User: The target is odorant-binding protein 14 from Pentatomidae: MLYIQLLFAVGLLSAHLASSANIEDALAACGKTFGVDAGTALLNAKDPAFLEKNKCYLACVIEKRDGFKADGSIDKEKDKQLLQEEEKLTENLKKKYLKATDDCDGSAKADKCETAYEYIKCKETKVAGN
The starting design is a 91-residue minibinder: SEEQKDRLTLIAIMLEIILKVAKKLAEKAKDEEPKERAKMKARIAKAFYRASEKLKDKVEKGGFPPEEKQQLNQAIERLRQQVKQELAKMQ

Structure prediction before any mutation:
Amino acid sequence: MLYIQLLFAVGLLSAHLASSANIEDALAACGKTFGVDAGTALLNAKDPAFLEKNKCYLACVIEKRDGFKADGSIDKEKDKQLLQEEEKLTENLKKKYLKATDDCDGSAKADKCETAYEYIKCKETKVAGN
Amino acid sequence: SEEQKDRLTLIAIMLEIILKVAKKLAEKAKDEEPKERAKMKARIAKAFYRASEKLKDKVEKGGFPPEEKQQLNQAIERLRQQVKQELAKMQ
């Protein structure tokens, strides 16, 4: 539940750039590619089994929103920028998500799918209070 | 409380995103052949109905006061009608 915003915040600001999609565009496009509807993704974002099964879907959403650096690592500055600009988040939620972004490892793994999975799994755990 | 306020905020954001994705998928379906468009319409309707059912479950189990629970359930029902309206525009 709480991690739905983290998945979407990675790419939210990208809606204002020619090369970036807003969150609904990313969810629609990646959902078509991987057969994952947005409702299923939003409601199961905290489920470890869903994350592990859908690693490349996670990477697709992050990439559509320019959330990766050229070396395949997570662009944490982009993630933080998106979090800070989300007007609908409470200040308490922003603090929790920003801390998770700082604490979780975004370094490139074997591929973008693994990178996305490990990063989102970590942030889910941190924001959930464990 | 701040925790309940945070949960309400997240549910509201999810509802908005779900509606926006439905609109995007409906627009994309207009580029398909009639048979494929009908398949996409049915899939979108089924997917968002299932999502709204899961949201209702989360509202029931969320420990919300009765008045907030009622407001959230009404918002979910409005979402269902809005998605139906967007899918109807595909014709």
How does it sit?

Reply: The binder's first helix runs along target E24 to A28, L42 and K88 to L93, while its second lies against target D37, G39 and L43. The structures are models, so every binding effect here is a prediction rather than a measurement.

User: In your view, is the K24Y variant a gain or a loss for binding?

Reply: Seemingly a loss, by prediction. Binder K24 lies against target A28 and forms a salt bridge with target D25. Tyrosine cannot supply that charge, which may be why the variant has no reliable pose.

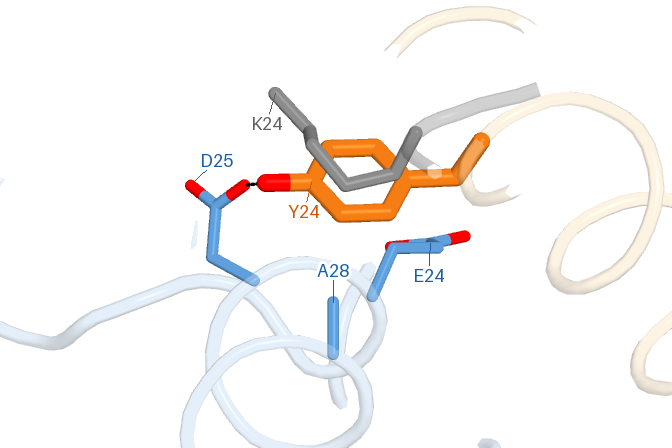
K24Y near target E24, D25 and A28, with the old side chain gray, the new one orange and target residues blue. The close-ups each come from a single predicted structure, whose polar contacts are dashed; some don't hold up in repeat predictions, and the text doesn't count them.

User: Does L10V/K20M compromise recognition of the target?

Reply: Yes, predicted recognition is compromised. Binder L10 touches target L93, and binder K20 touches target E24. Valine shortens one side chain and methionine removes a charge beside an acid. Either could account for the uncertain placement.

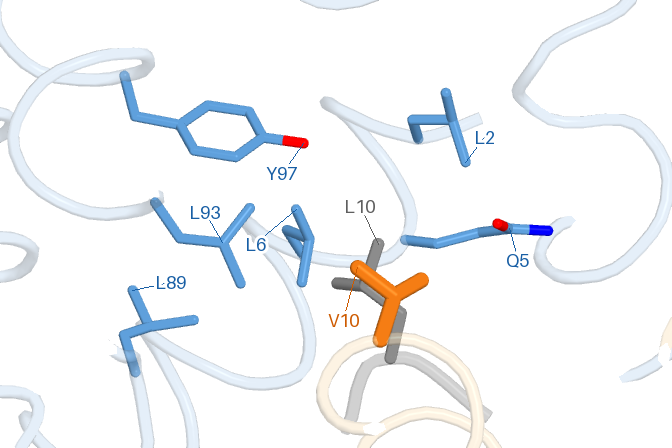
L10V near target L89, L93 and Y97.

User: Rate M14P: helps, hurts, or neutral?

Reply: It hurts in the model. Binder M14 only grazes target L42, but proline probably disrupts the first helix, and no dependable pose emerges.

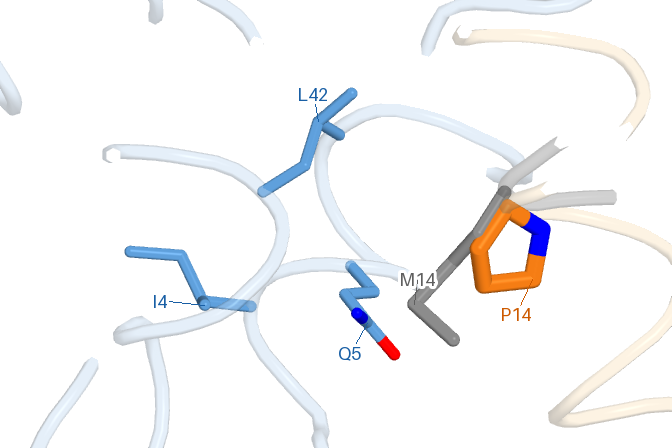
M14P near target I4, Q5 and L42.

User: Would M14E/K58R be a gain or a loss for binding?

Reply: A predicted loss, with placement again unresolved. Glutamate brings charge to a position beside hydrophobic target L42, while arginine replaces a lysine touching target M1. Their effects cannot be separated.

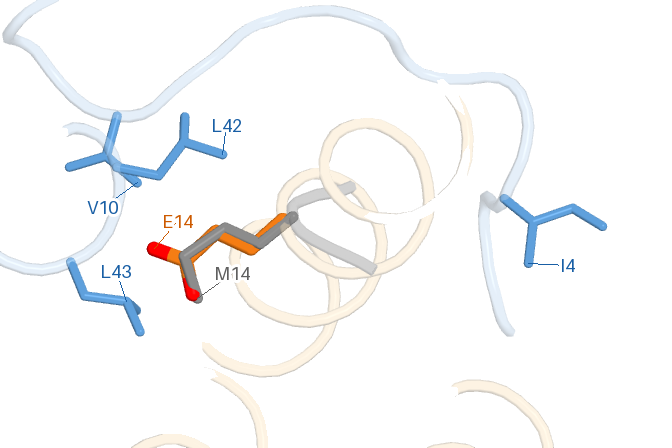
M14E near target L42 and L43.

User: Is I13T a gain or a loss, as you see it?

Reply: Apparently a loss in the model. Binder I13 rests against target K88 and L89. Smaller, polar threonine probably covers that patch less well, though its own contacts are uncertain.

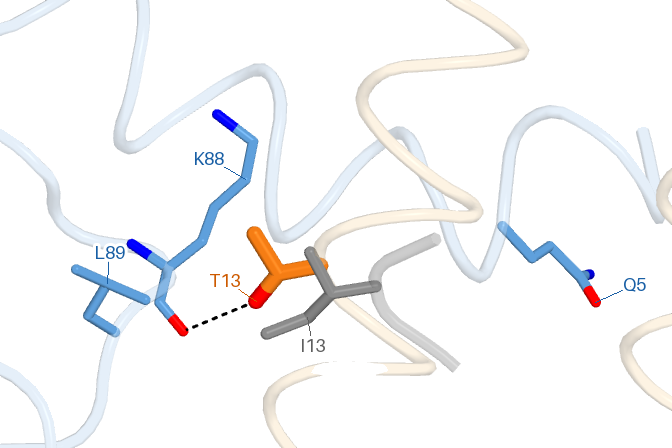
I13T near target K88 and L89.

User: Does E32Y compromise recognition?

Reply: Yes, computed recognition suffers. Binder E32, in a loop, forms a salt bridge with target K32. The tyrosine variant has no trustworthy pose, suggesting that this charge pair matters.

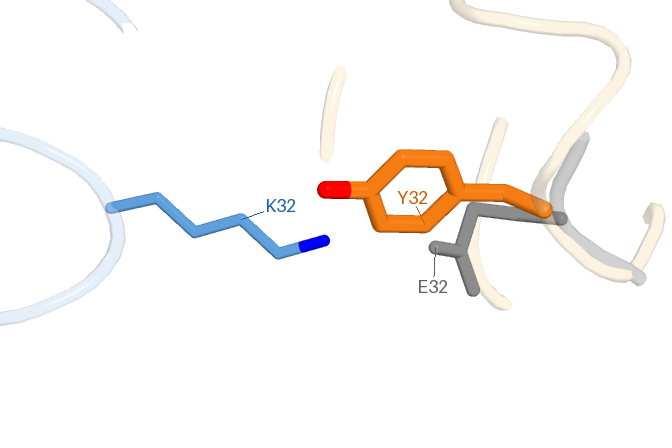
E32Y near target K32, with the variant overlaid on the earlier design's pose.

User: Does T9A/A47G help, hurt, or make no difference?

Reply: It is predicted to help, and becomes the current lead. Binder T9 sits against target T90 and L93, whereas alanine just brushes target K88 and T90. Binder A47 rests on target D37, whereas glycine only skims target D37 and T40. Smaller residues may let the helices settle better, but neither edit can be credited alone.

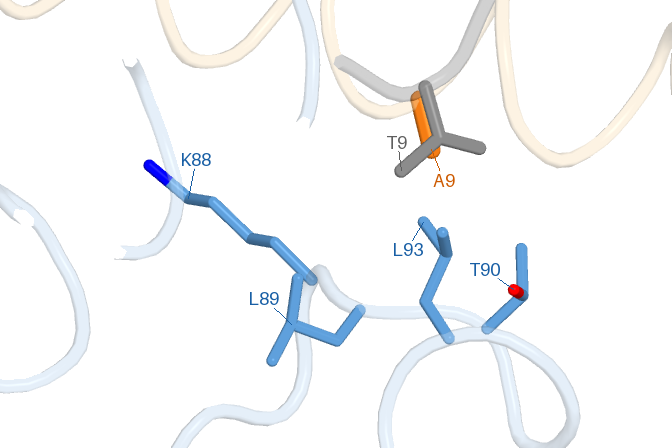
T9A near target K88, T90 and L93.

User: Would V21H/A51V be a gain or a loss?

Reply: A large predicted loss. Binder V21 nestles among target E24, L27, A28 and A38, and binder A51 meets target G39 and L43. Both replacements are bulkier, so crowding at either site could explain why no convincing pose appears.

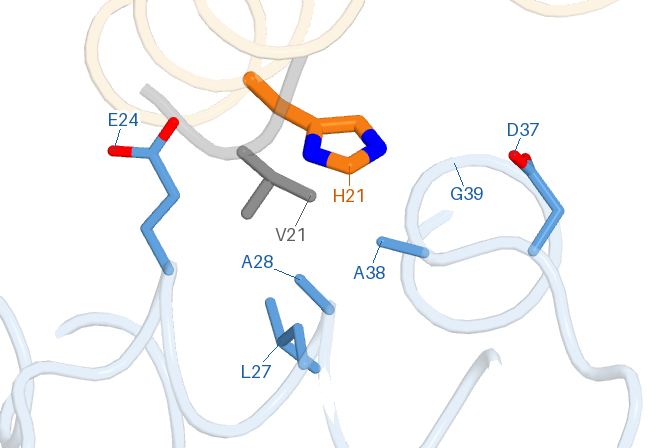
V21H near target E24, L27, A28 and A38.

User: What is your view of A51S, gain or loss?

Reply: Seemingly a gain in the model, and it carries forward. Serine keeps alanine's contact with target G39 but leaves target L43. The pose shifts, bringing binder I18 against target G39 too. A small polar group may suit this spot near target D37 and T40.

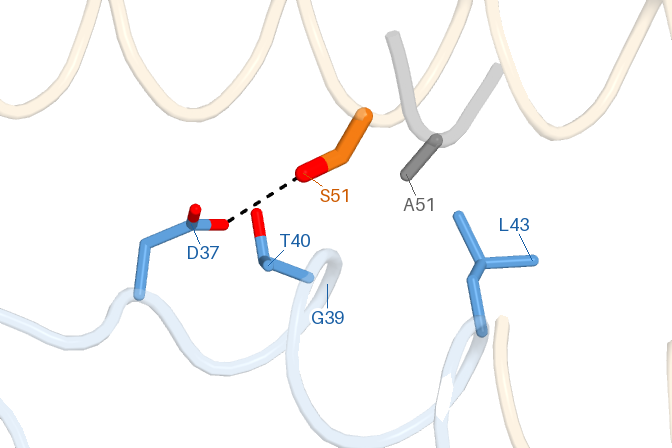
A51S near target D37, G39, T40 and L43.

User: Does K28I compromise recognition?

Reply: No, predicted recognition improves, making this the current lead. Binder K28 has no lasting target contact, but isoleucine lies against target K32. Binder M40 also reaches that lysine, and binder R43 meets target G35. Replacing a like charge with a nonpolar surface plausibly lets this end close up.

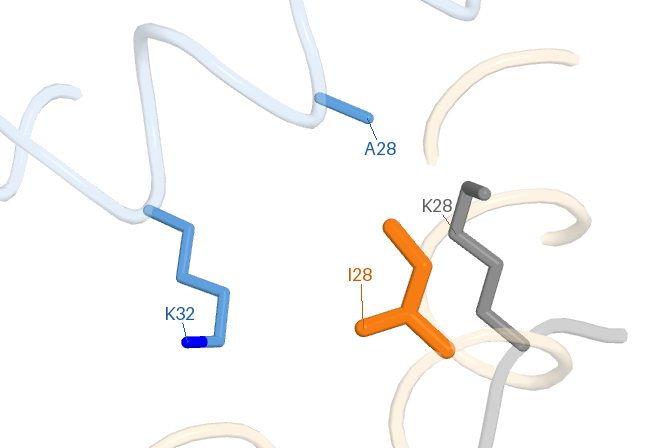
K28I near target A28 and K32.

User: Rate S51M: helpful, harmful, or neutral?

Reply: Harmful, by prediction. In the current lead, binder S51 hydrogen-bonds to target D37 and the backbone of target T40. Methionine gives up both bonds, keeping target G39 and adding target L43. Binder I18 gains target L42, but binder I28 and M40 lose target K32, and binder K54 loses its hydrogen bond to target N44. The added packing apparently cannot compensate.

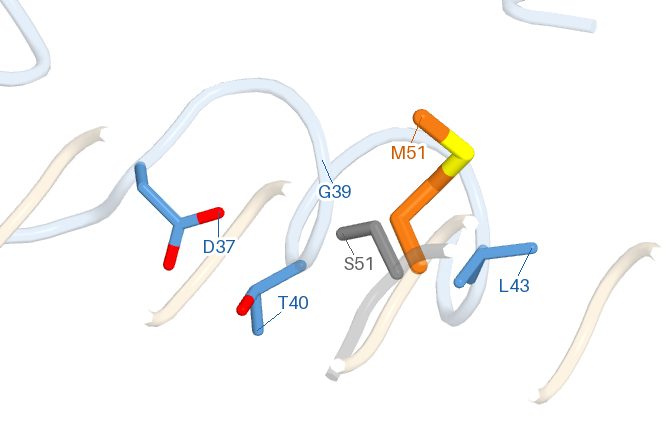
S51M near target D37, G39, T40 and L43.

User: Would A9R be a gain or a loss?

Reply: A computed loss. Where alanine scarcely reaches target K88 and T90, arginine presses against both and hydrogen-bonds to the K88 backbone. However, binder K20 now lies close to target K88, so gathering positive charges may outweigh the new contacts.

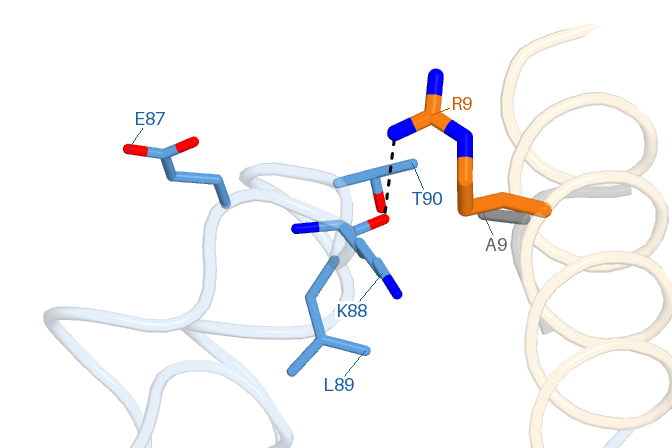
A9R near target K88 and T90.

User: Do you read F48H as a gain or a loss?

Reply: A predicted gain, and it joins the current lead. Phenylalanine and histidine both make only glancing contact with target D37. The pose shifts, but the contacts do not explain the improvement.

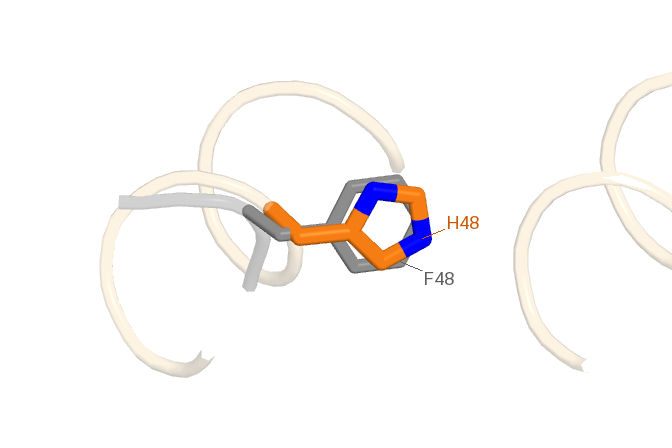
F48H, with no target residue close enough to be drawn.

User: Does K5F/L55Y compromise recognition?

Reply: Yes, severely in the model, leaving no reliable pose. Binder K5 only brushes target T90, while binder L55 rests on target L43. Tyrosine might spoil that leucine pairing, or phenylalanine might be awkward at the interface edge; the variant cannot distinguish these.

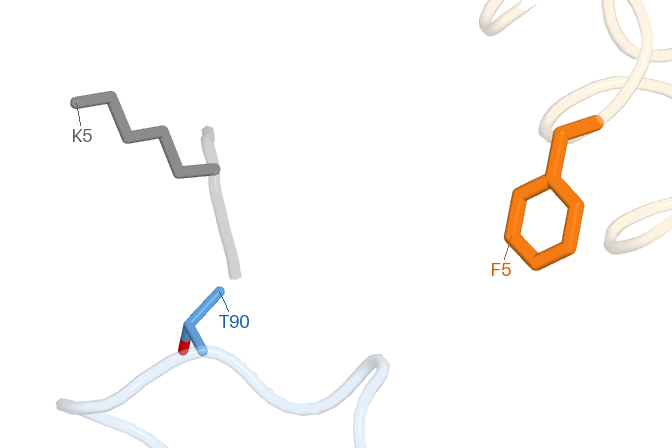
K5F near target T90, with the variant overlaid on the earlier design's pose.

User: Rate I13L/E16D: helps, hurts, or neutral?

Reply: It helps, by prediction, and becomes the current lead. Leucine keeps isoleucine's contacts with target K88 and L89. Aspartate still touches target K88, but without glutamate's salt bridge. That bridge thus looks dispensable here, though the source of the gain is unclear.

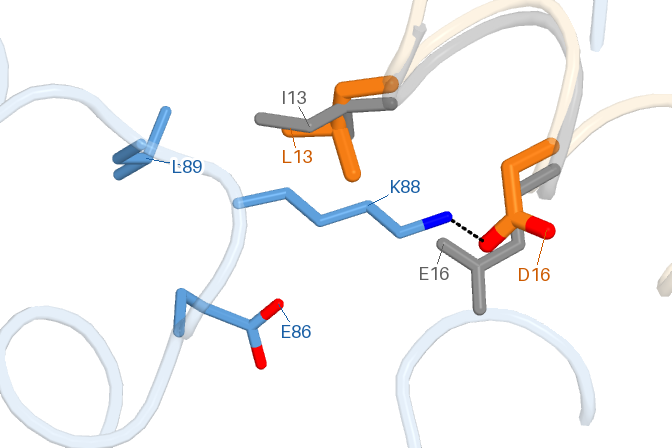
I13L/E16D near target E86, K88 and L89.

User: Would D6F be a gain or a loss?

Reply: A large predicted loss. Binder D6 hydrogen-bonds to target T90 and N92 and touches target L93. Phenylalanine's ring cannot make those bonds, a likely reason the variant finds no convincing placement.

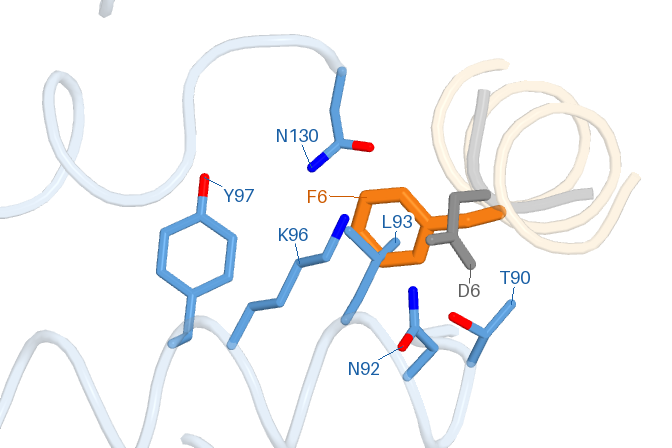
D6F near target T90, N92 and L93, with the variant overlaid on the earlier design's pose.

User: Which design is best overall, and what does this target want?

Reply: The best carries T9A/I13L/E16D/K28I/A47G/F48H/A51S: SEEQKDRLALIALMLDIILKVAKKLAEIAKDEEPKERAKMKARIAKGHYRSSEKLKDKVEKGGFPPEEKQQLNQAIERLRQQVKQELAKMQ

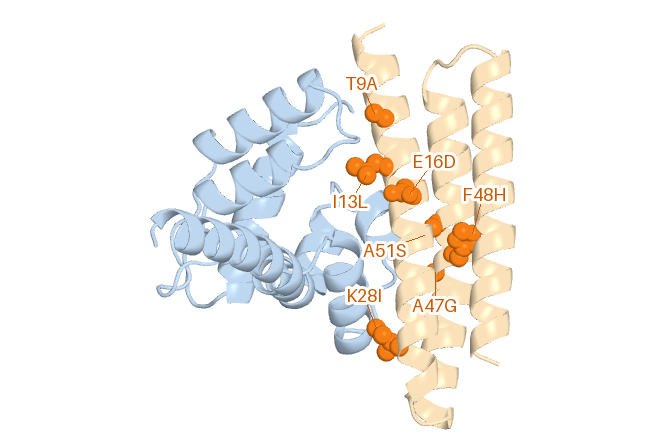
The whole final complex, with the target pale blue, the binder pale orange and side chains that differ from the start as orange spheres.

Its predicted binding is far better than the starting design's, and its interface is confidently modelled.

The predictions favor nonpolar packing along the first helix: binder L10 on target L93, binder L13 on target K88 and L89, binder M14 and I17 on target L42, binder V21 beside target L27 and A28, and binder I28 on target K32. On the second helix, binder L55 rests on target L43.

They also favor specific polar partners: aspartate at binder 6 for target T90 and N92, lysine at binder 24 for target D25, glutamate at binder 32 for target K32, and a small hydroxyl at binder 51 for target D37 and T40. Small residues at binder 9 and 47 are favored as a pair, and histidine at binder 48 for reasons unknown.

They disfavor aromatic rings at binder 6, 24 and 32, arginine at 9, threonine at 13, proline at 14 and methionine at 51. Extra bulk at binder 21 or 55 is suspect too, though seen only in paired edits.